# Design review: an antibody Fv against a heavy-metal-associated domain

The target is a heavy-metal-associated domain-containing protein from Gemmatimonadota: METARLKIGGMTCGHCVETVEKVLQNQGGVRNATVHLDSGAADVEYDAGSIAPEQLIAAVEAEGYTAAIGGNSAGGAR

The starting design pairs a heavy and a light variable domain: VH: EVQLQQSGAELVKAGASVKLSCPASGLTDTYSSSHWVKQRPEQGLEWIGRIDLATGKTKFDPKFQGKATITADTSSNTAYLQLSSLTSEDTAVYYCARQQGEGLEYWGQGTTLTVSS VL: DIQMTQSSSSFSVSLGDRVTITCKATEDIKKYLAWYQQKPGSAPRLLISGASKLETGVPSRFSGSGSGKDYTLSITSLQTEDVATYYCQQLYSETHTFGGGTKLEIK

Modelled complex:
Amino acid sequence: METARLKIGGMTCGHCVETVEKVLQNQGGVRNATVHLDSGAADVEYDAGSIAPEQLIAAVEAEGYTAAIGGNSAGGAR
Amino acid sequence: EVQLQQSGAELVKAGASVKLSCPASGLTDTYSSSHWVKQRPEQGLEWIGRIDLATGKTKFDPKFQGKATITADTSSNTAYLQLSSLTSEDTAVYYCARQQGEGLEYWGQGTTLTVSS
Amino acid sequence: DIQMTQSSSSFSVSLGDRVTITCKATEDIKKYLAWYQQKPGSAPRLLISGASKLETGVPSRFSGSGSGKDYTLSITSLQTEDVATYYCQQLYSETHTFGGGTKLEIK
Repeated sequence: METARLKIGGMTCGHCVETVEKVLQNQGGVRNATVHLDSGAADVEYDAGSIAPEQLIAAVEAEGYTAAIGGNSAGGAR
Repeated sequence: EVQLQQSGAELVKAGASVKLSCPASGLTDTYSSSHWVKQRPEQGLEWIGRIDLATGKTKFDPKFQGKATITADTSSNTAYLQLSSLTSEDTAVYYCARQQGEGLEYWGQGTTLTVSS
Repeated sequence: DIQMTQSSSSFSVSLGDRVTITCKATEDIKKYLAWYQQKPGSAPRLLISGASKLETGVPSRFSGSGSGKDYTLSITSLQTEDVATYYCQQLYSETHTFGGGTKLEIK
């Protein structure tokens, strides 16, 4: 199991959080997805043998949000 | 430090349009949303709508559909509120605010709009 | 549309009082509720987000609670600077509706 942190744009409400969580959790190979409105981010536990991070991004974008990998670092240190 | 410095007071004739601006400084994050809030004299707060700066999507309270237009210029970090077909009911203070997580954390000082006949 | 009702439009209060302001939603808003303080001539100030999270710089005498449709803002040991109007706002739906406000007035 690996963990990805996605930066998600366009979440403004509690309903938005629920939509993104459901979409991510419904992907095959996702063990858990936790979406945080306060940081605009999602922490996703997934099986890298079953799903790639690009597929997680595509699933979020299909719902009308923006998404990008935030990397494994603890914030914007690049 | 975050600052929302709203444009100055406006006196506008009924029937005209007005465009209010809300440049922000000290914000480096482009995923926040910009909100507009109306407050008539001695009255409560009315949410007008918002624009999401990451996606460009807008949402309005149904009461303001057709009255209000919200736009943004991400290069200048400025949100705009345009009000059309002004009447005396549009006389109010208009606040811009930036959403941080689960609340509107940053507020402008307000722009007073007076609509004259 | 989710409507927010603050059943009391004003309270007459004394310094040192414990004050409780209520806010009721027409639907479950799952703790996506904010509280604001507004003093005359000033913009609103965010006090509490997520129903109970006290914002930075807000005195600890303020607290928020609630779930489902029913939420409260509490002020213990009221101070003179707490005389203001208080608004709730739901952020569960895409239309971020405010309550009508509750004004605190000293005796």

Binder residues carry the prefix H: (heavy) or L: (light), and target residues carry none; numbering is sequential along each chain. All structures and binding effects here are computed, not measured.

The site runs from the Lys7–Gly9 strand through the loop holding Thr12 and Cys13 into the helix bearing Gly14, His15 and Glu18. Leu37, Asp38 and the Gly64–Thr66 stretch flank it. Each round mutates the parent sequence, the best design so far, and is compared with it.

## The heavy-chain loops

Round 1 changes H:alanine 54 to tyrosine and H:glutamine 100 to threonine, and the predicted effect on binding is neutral. Position 54 trades contact with Gly9 for Thr66, while H:Thr100 only grazes Asp38. The ring seems to relocate a contact without adding value, and the parent stays.

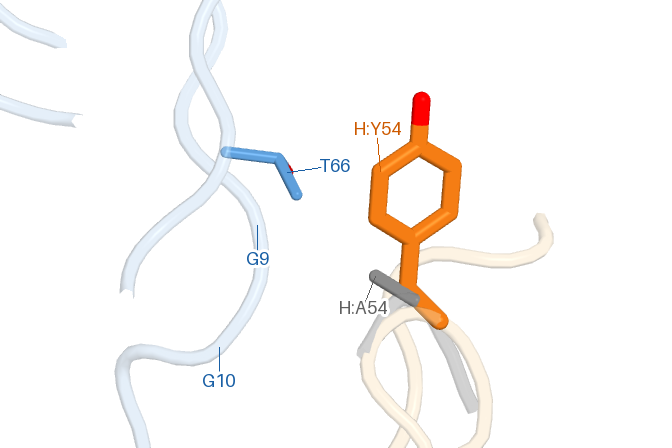
H:alanine 54 to tyrosine near Gly9, Gly10 and Thr66, with the old side chain gray, the new one orange and target residues blue. Throughout, dashed lines are the polar contacts of just the one model drawn; a bond that most other predictions lack is treated as absent in the text.

Scoring round 2, H:aspartate 52 to serine with H:glutamine 100 to aspartate, suggests better binding. Position 52 gives up its hydrogen bond to the Gly10 backbone, and position 100 makes no lasting contact. Elsewhere, L:Lys53 gains a salt bridge to Asp38, and L:His96 leaves Cys13 and bonds to the Thr12 backbone, while H:Arg50 loses its Thr12 hydrogen bond. The gain may come from this resettling. Both mutations enter the parent sequence.

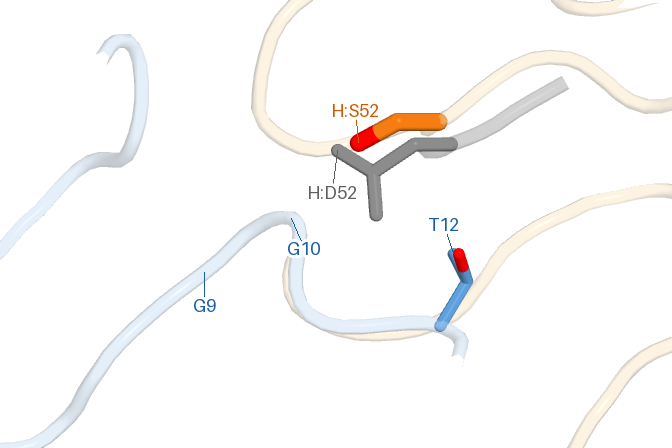
H:aspartate 52 to serine beside Gly9, Gly10 and Thr12.

Carrying H:glycine 101 to tryptophan in round 3, the design is predicted to be a weaker binder. Glycine skims Leu37 and Asp38, whereas tryptophan lies against both, plus Lys7, Ser39 and Gly40. The added contact does not pay, perhaps because the loop needs glycine's small size or backbone freedom.

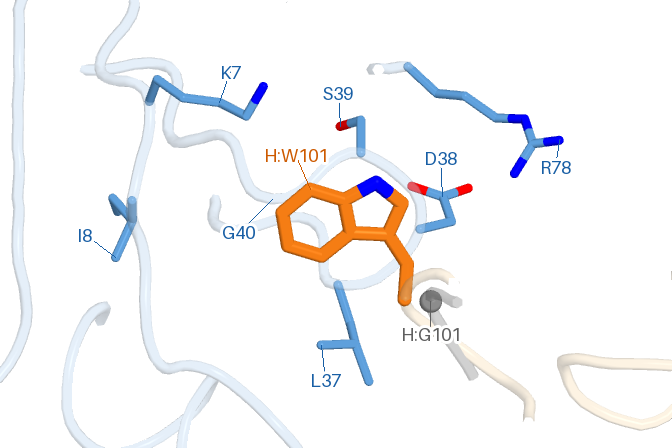
H:glycine 101 to tryptophan with Lys7, Leu37, Asp38, Ser39 and Gly40.

Round 4 makes H:tyrosine 31 to phenylalanine, and estimated affinity stays close to the parent's. The ring keeps Lys7 and Gly9 but lets go of Ile8. The hydroxyl appears dispensable, though the parent keeps tyrosine.

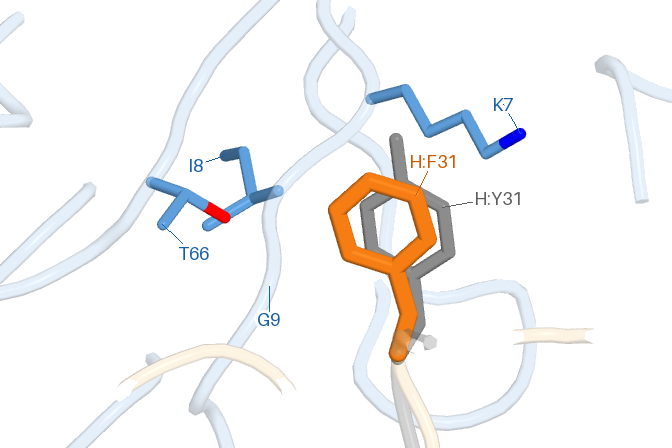
H:tyrosine 31 to phenylalanine alongside Lys7, Ile8, Gly9 and Thr66.

With H:alanine 54 to glycine and H:glutamate 102 to glutamine, round 5 is expected to bind far worse. Removing the methyl forfeits the Gly9 contact. H:Gln102 keeps Leu37 but loses Asp38, and the L:Lys53 salt bridge to Asp38 disappears. Either mutation could be responsible.

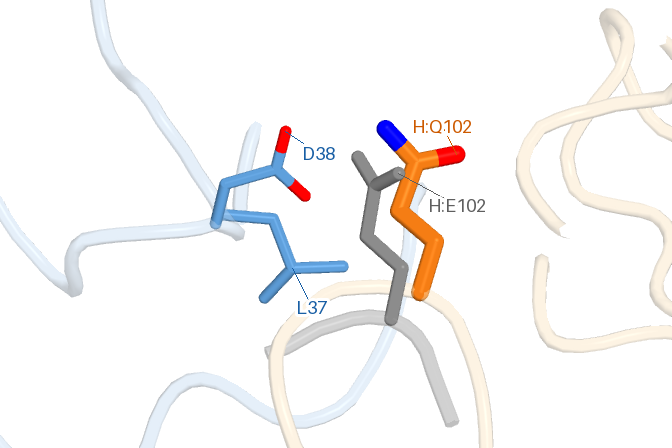
H:glutamate 102 to glutamine next to Leu37 and Asp38.

In round 6, the modelled effect of H:threonine 55 to valine and H:lysine 57 to threonine is neutral. Valine settles against Tyr65, which threonine only brushed, while the shorter H:Thr57 loses lysine's hydrogen bond to the Gly64 backbone. These changes may cancel, or neither may matter much; neither is kept.

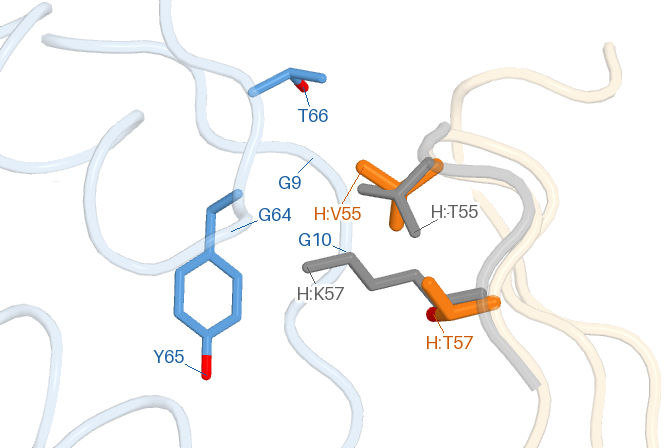
H:threonine 55 to valine and H:lysine 57 to threonine near Gly64, Tyr65 and Thr66.

## Around Thr12, Gly14 and Leu37

Round 7 scores H:arginine 50 to leucine, and the calculation suggests better binding. Both side chains rest against Thr12, so contacts alone do not explain the gain. Arginine has already lost its hydrogen bond there, and leucine plausibly offers similar packing without the cost of shielding a charge from water. H:Leu50 joins the parent sequence.

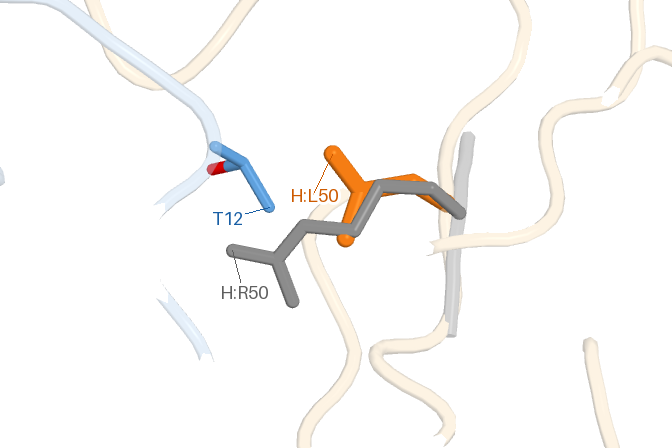
H:arginine 50 to leucine beside Thr12.

Carrying L:tyrosine 32 to lysine and L:leucine 91 to glutamine, the round 8 design is predicted to be a far weaker binder. L:Lys32 keeps Gly14 but loses Leu37, while position 91 retains its backbone hydrogen bond to Gly14. A charged chain is probably a poor substitute for a ring on this nonpolar patch, although glutamine may share the blame.

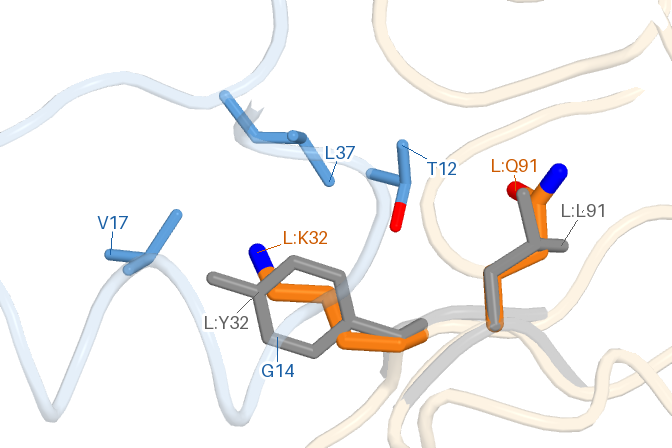
L:tyrosine 32 to lysine and L:leucine 91 to glutamine with Thr12, Gly14, Val17 and Leu37.

For round 9, H:leucine 50 to glutamate with H:glycine 101 to leucine, estimated affinity is far lower than the parent's. Glutamate adds a hydrogen bond to Thr12, and H:Leu101 presses against Asp38 and Ser39. Restoring a charge at 50 and crowding 101 could each outweigh these new contacts.

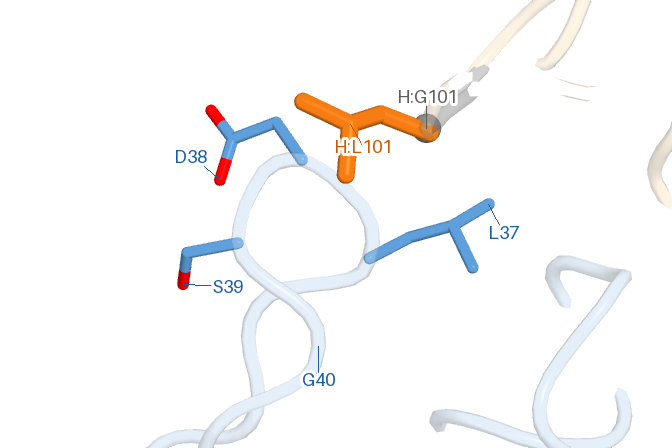
H:glycine 101 to leucine near Leu37, Asp38, Ser39 and Gly40.

If H:tyrosine 31 to valine and L:serine 93 to lysine are made, as in round 10, the design is expected to bind about equally well. Valine loses the contacts with Lys7, Ile8 and Gly9, and position 93 only grazes Cys13 either way. The ring at 31 seems to contribute little. The parent is unchanged.

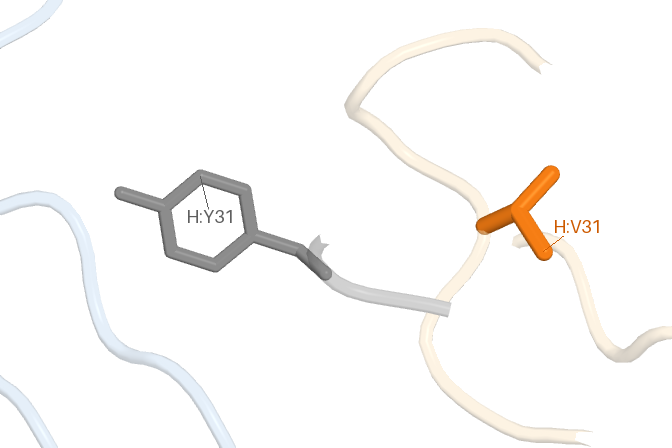
H:tyrosine 31 to valine, with the old binder laid onto the new pose and no target residue close enough to draw.

Round 11 pairs H:tyrosine 106 to glutamine with L:tyrosine 32 to glycine, and the computed effect is strongly detrimental. Position 106 has no lasting target contact in either form, while L:Gly32 abandons both Gly14 and Leu37. The missing light-chain ring is the likelier cause, though position 106 could act indirectly.

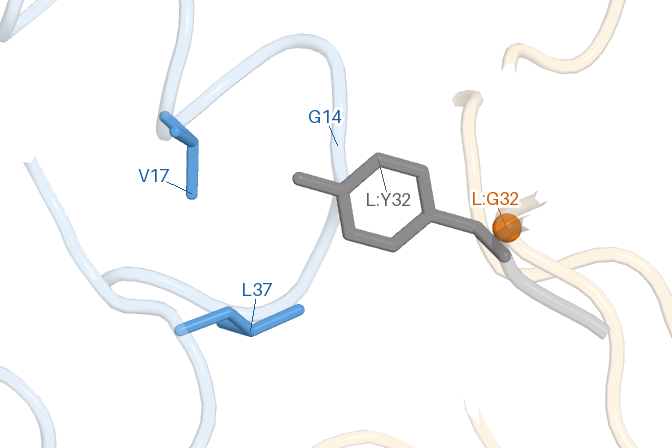
L:tyrosine 32 to glycine with Gly14, Val17 and Leu37.

Scoring round 12, H:aspartate 29 to glycine and H:glycine 101 to asparagine, suggests poorer binding. Position 29 stays off the target, and asparagine leans on Asp38. Aromatic, aliphatic and polar replacements at 101 now all appear in less favored designs, consistent with a need for glycine.

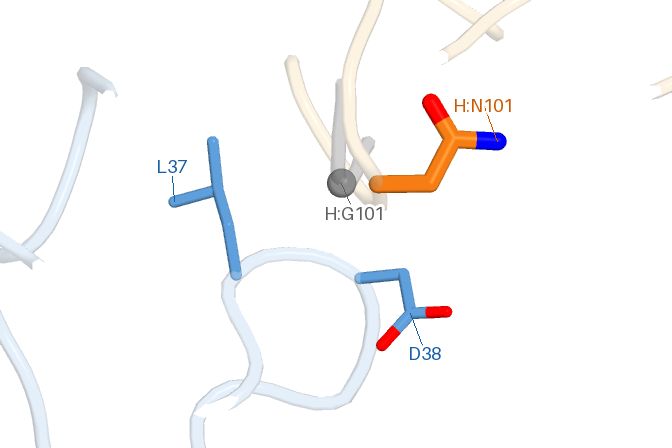
H:glycine 101 to asparagine beside Leu37 and Asp38.

## The His15 helix and neighboring loops

Carrying H:aspartate 100 to glutamate and L:tyrosine 92 to methionine, the round 13 design is predicted to be a stronger binder. Position 100 loses a salt bridge that the parent makes to Arg78, and now just brushes Asp38. Methionine gives up tyrosine's packing and hydrogen bond with Glu18, but lies against His15 as well as Gly14 and keeps the backbone hydrogen bonds to both. Its flexible, nonpolar chain may fit the start of the helix better, though the two effects are not separated. Both mutations are carried forward.

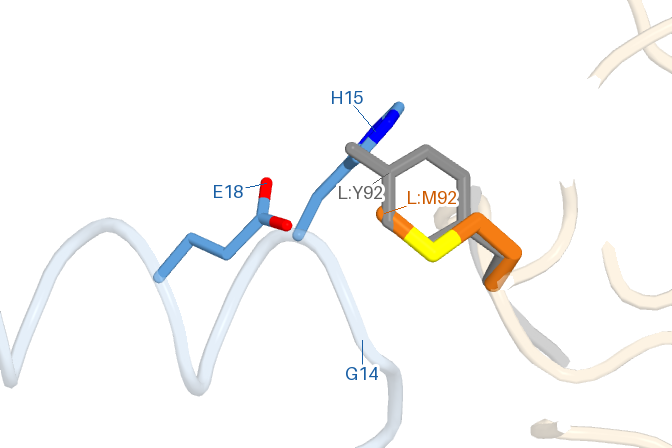
L:tyrosine 92 to methionine with Gly14, His15 and Glu18.

Round 14 combines L:tyrosine 32 to threonine with L:methionine 92 to histidine, and estimated affinity falls far below the parent's. Threonine hardly reaches Gly14 and Leu37, while histidine keeps the backbone bonds but no longer nestles against His15. A steep drop again accompanies loss of L:Tyr32, which makes that ring the main suspect.

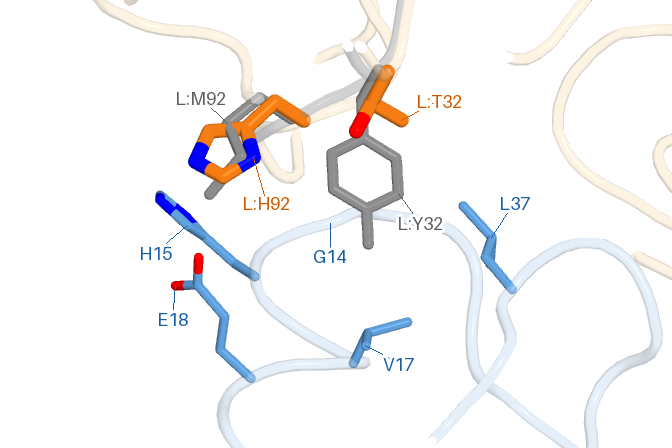
L:tyrosine 32 to threonine and L:methionine 92 to histidine near Gly14, His15, Val17, Glu18 and Leu37.

With L:leucine 91 to isoleucine and L:methionine 92 to aspartate, round 15 is expected to bind about as well as the parent, which stays. Aspartate loses methionine's packing, but both positions keep their backbone hydrogen bonds. L:Glu94 now touches His15, perhaps compensating, and L:His96 no longer lies against Thr12. Backbone pairing here may matter more than side-chain identity.

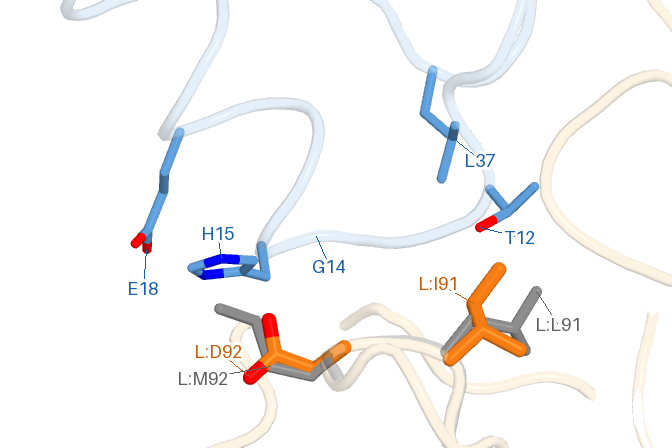
L:leucine 91 to isoleucine and L:methionine 92 to aspartate with Thr12, Gly14, His15, Glu18 and Leu37.

In round 16, the predicted effect of H:serine 33 to tyrosine and H:glutamate 102 to aspartate is detrimental. Where serine skims Thr12, tyrosine covers Gly10 through Thr12 and hydrogen-bonds to the Gly10 and Met11 backbone, but H:Gln99 loses its packing against Thr12. H:Asp102 keeps glutamate's contacts with Leu37 and the like-charged Asp38. The ring may displace a useful neighbor, or the shorter acid may fit less well.

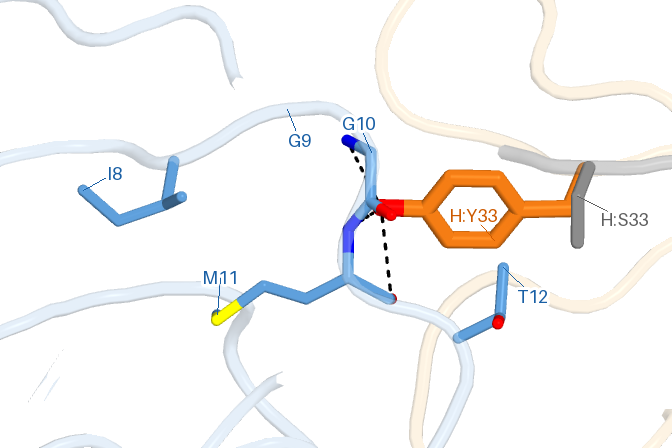
H:serine 33 to tyrosine beside Ile8, Gly9, Gly10, Met11 and Thr12.

Scoring round 17, H:tyrosine 31 to leucine, suggests essentially unchanged binding. Like phenylalanine, leucine holds Lys7 and Gly9 and releases Ile8, again pointing to a tolerant position. Tyrosine is retained.

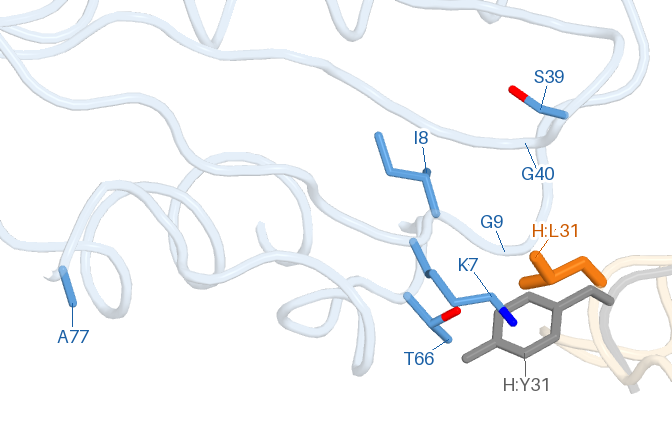
H:tyrosine 31 to leucine with Lys7, Ile8, Gly9 and Thr66.

## The assembled interface

The best design comes from round 13 and differs from the start by H:Leu50, H:Ser52, H:Glu100 and L:Met92. It is predicted to bind far better than the start, with a confidently modelled interface.

Its sequence is: VH: EVQLQQSGAELVKAGASVKLSCPASGLTDTYSSSHWVKQRPEQGLEWIGLISLATGKTKFDPKFQGKATITADTSSNTAYLQLSSLTSEDTAVYYCARQEGEGLEYWGQGTTLTVSS VL: DIQMTQSSSSFSVSLGDRVTITCKATEDIKKYLAWYQQKPGSAPRLLISGASKLETGVPSRFSGSGSGKDYTLSITSLQTEDVATYYCQQLMSETHTFGGGTKLEIK

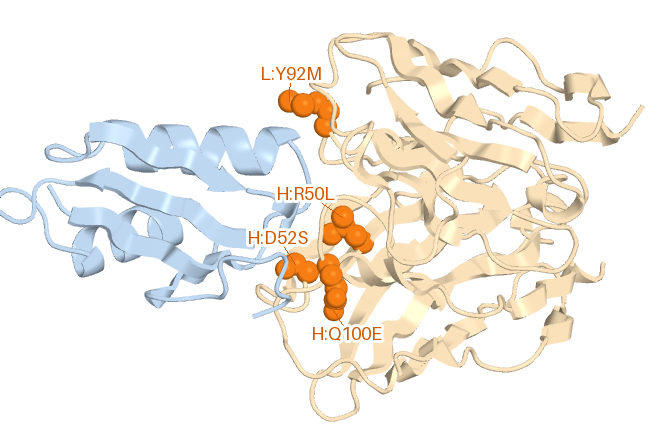
The whole final complex, with the target pale blue, the binder pale orange and side chains that differ from the start as orange spheres.

## What this target wants from a binder

The predictions favor an interface centered on Thr12 through His15 and Leu37. Keep the aromatic L:Tyr32 across Gly14 and Leu37: every design replacing it fares far worse, although each has a second mutation. Preserve the backbone hydrogen bonds from L:91 and L:92 to the start of the helix, where leucine and methionine serve well but some substitution is tolerated. At Thr12, nonpolar leucine is preferred at H:50, with H:Gln99 and L:His96 bonding to the target backbone.

Around this core, the favored design places L:Lys30 against Glu18 and L:Lys53 against Asp38, and has serine at H:52 and glutamate at H:100. H:Glu102 is worth keeping despite the nearby like charge, since neither pair of mutations replacing it helps. H:31 accepts varied hydrophobic side chains.

The predictions argue against a charge at H:50, a side chain at H:101 and, less certainly, a bulky ring at H:33 or glycine at H:54. On this target, extra contacts alone are a poor guide to predicted binding.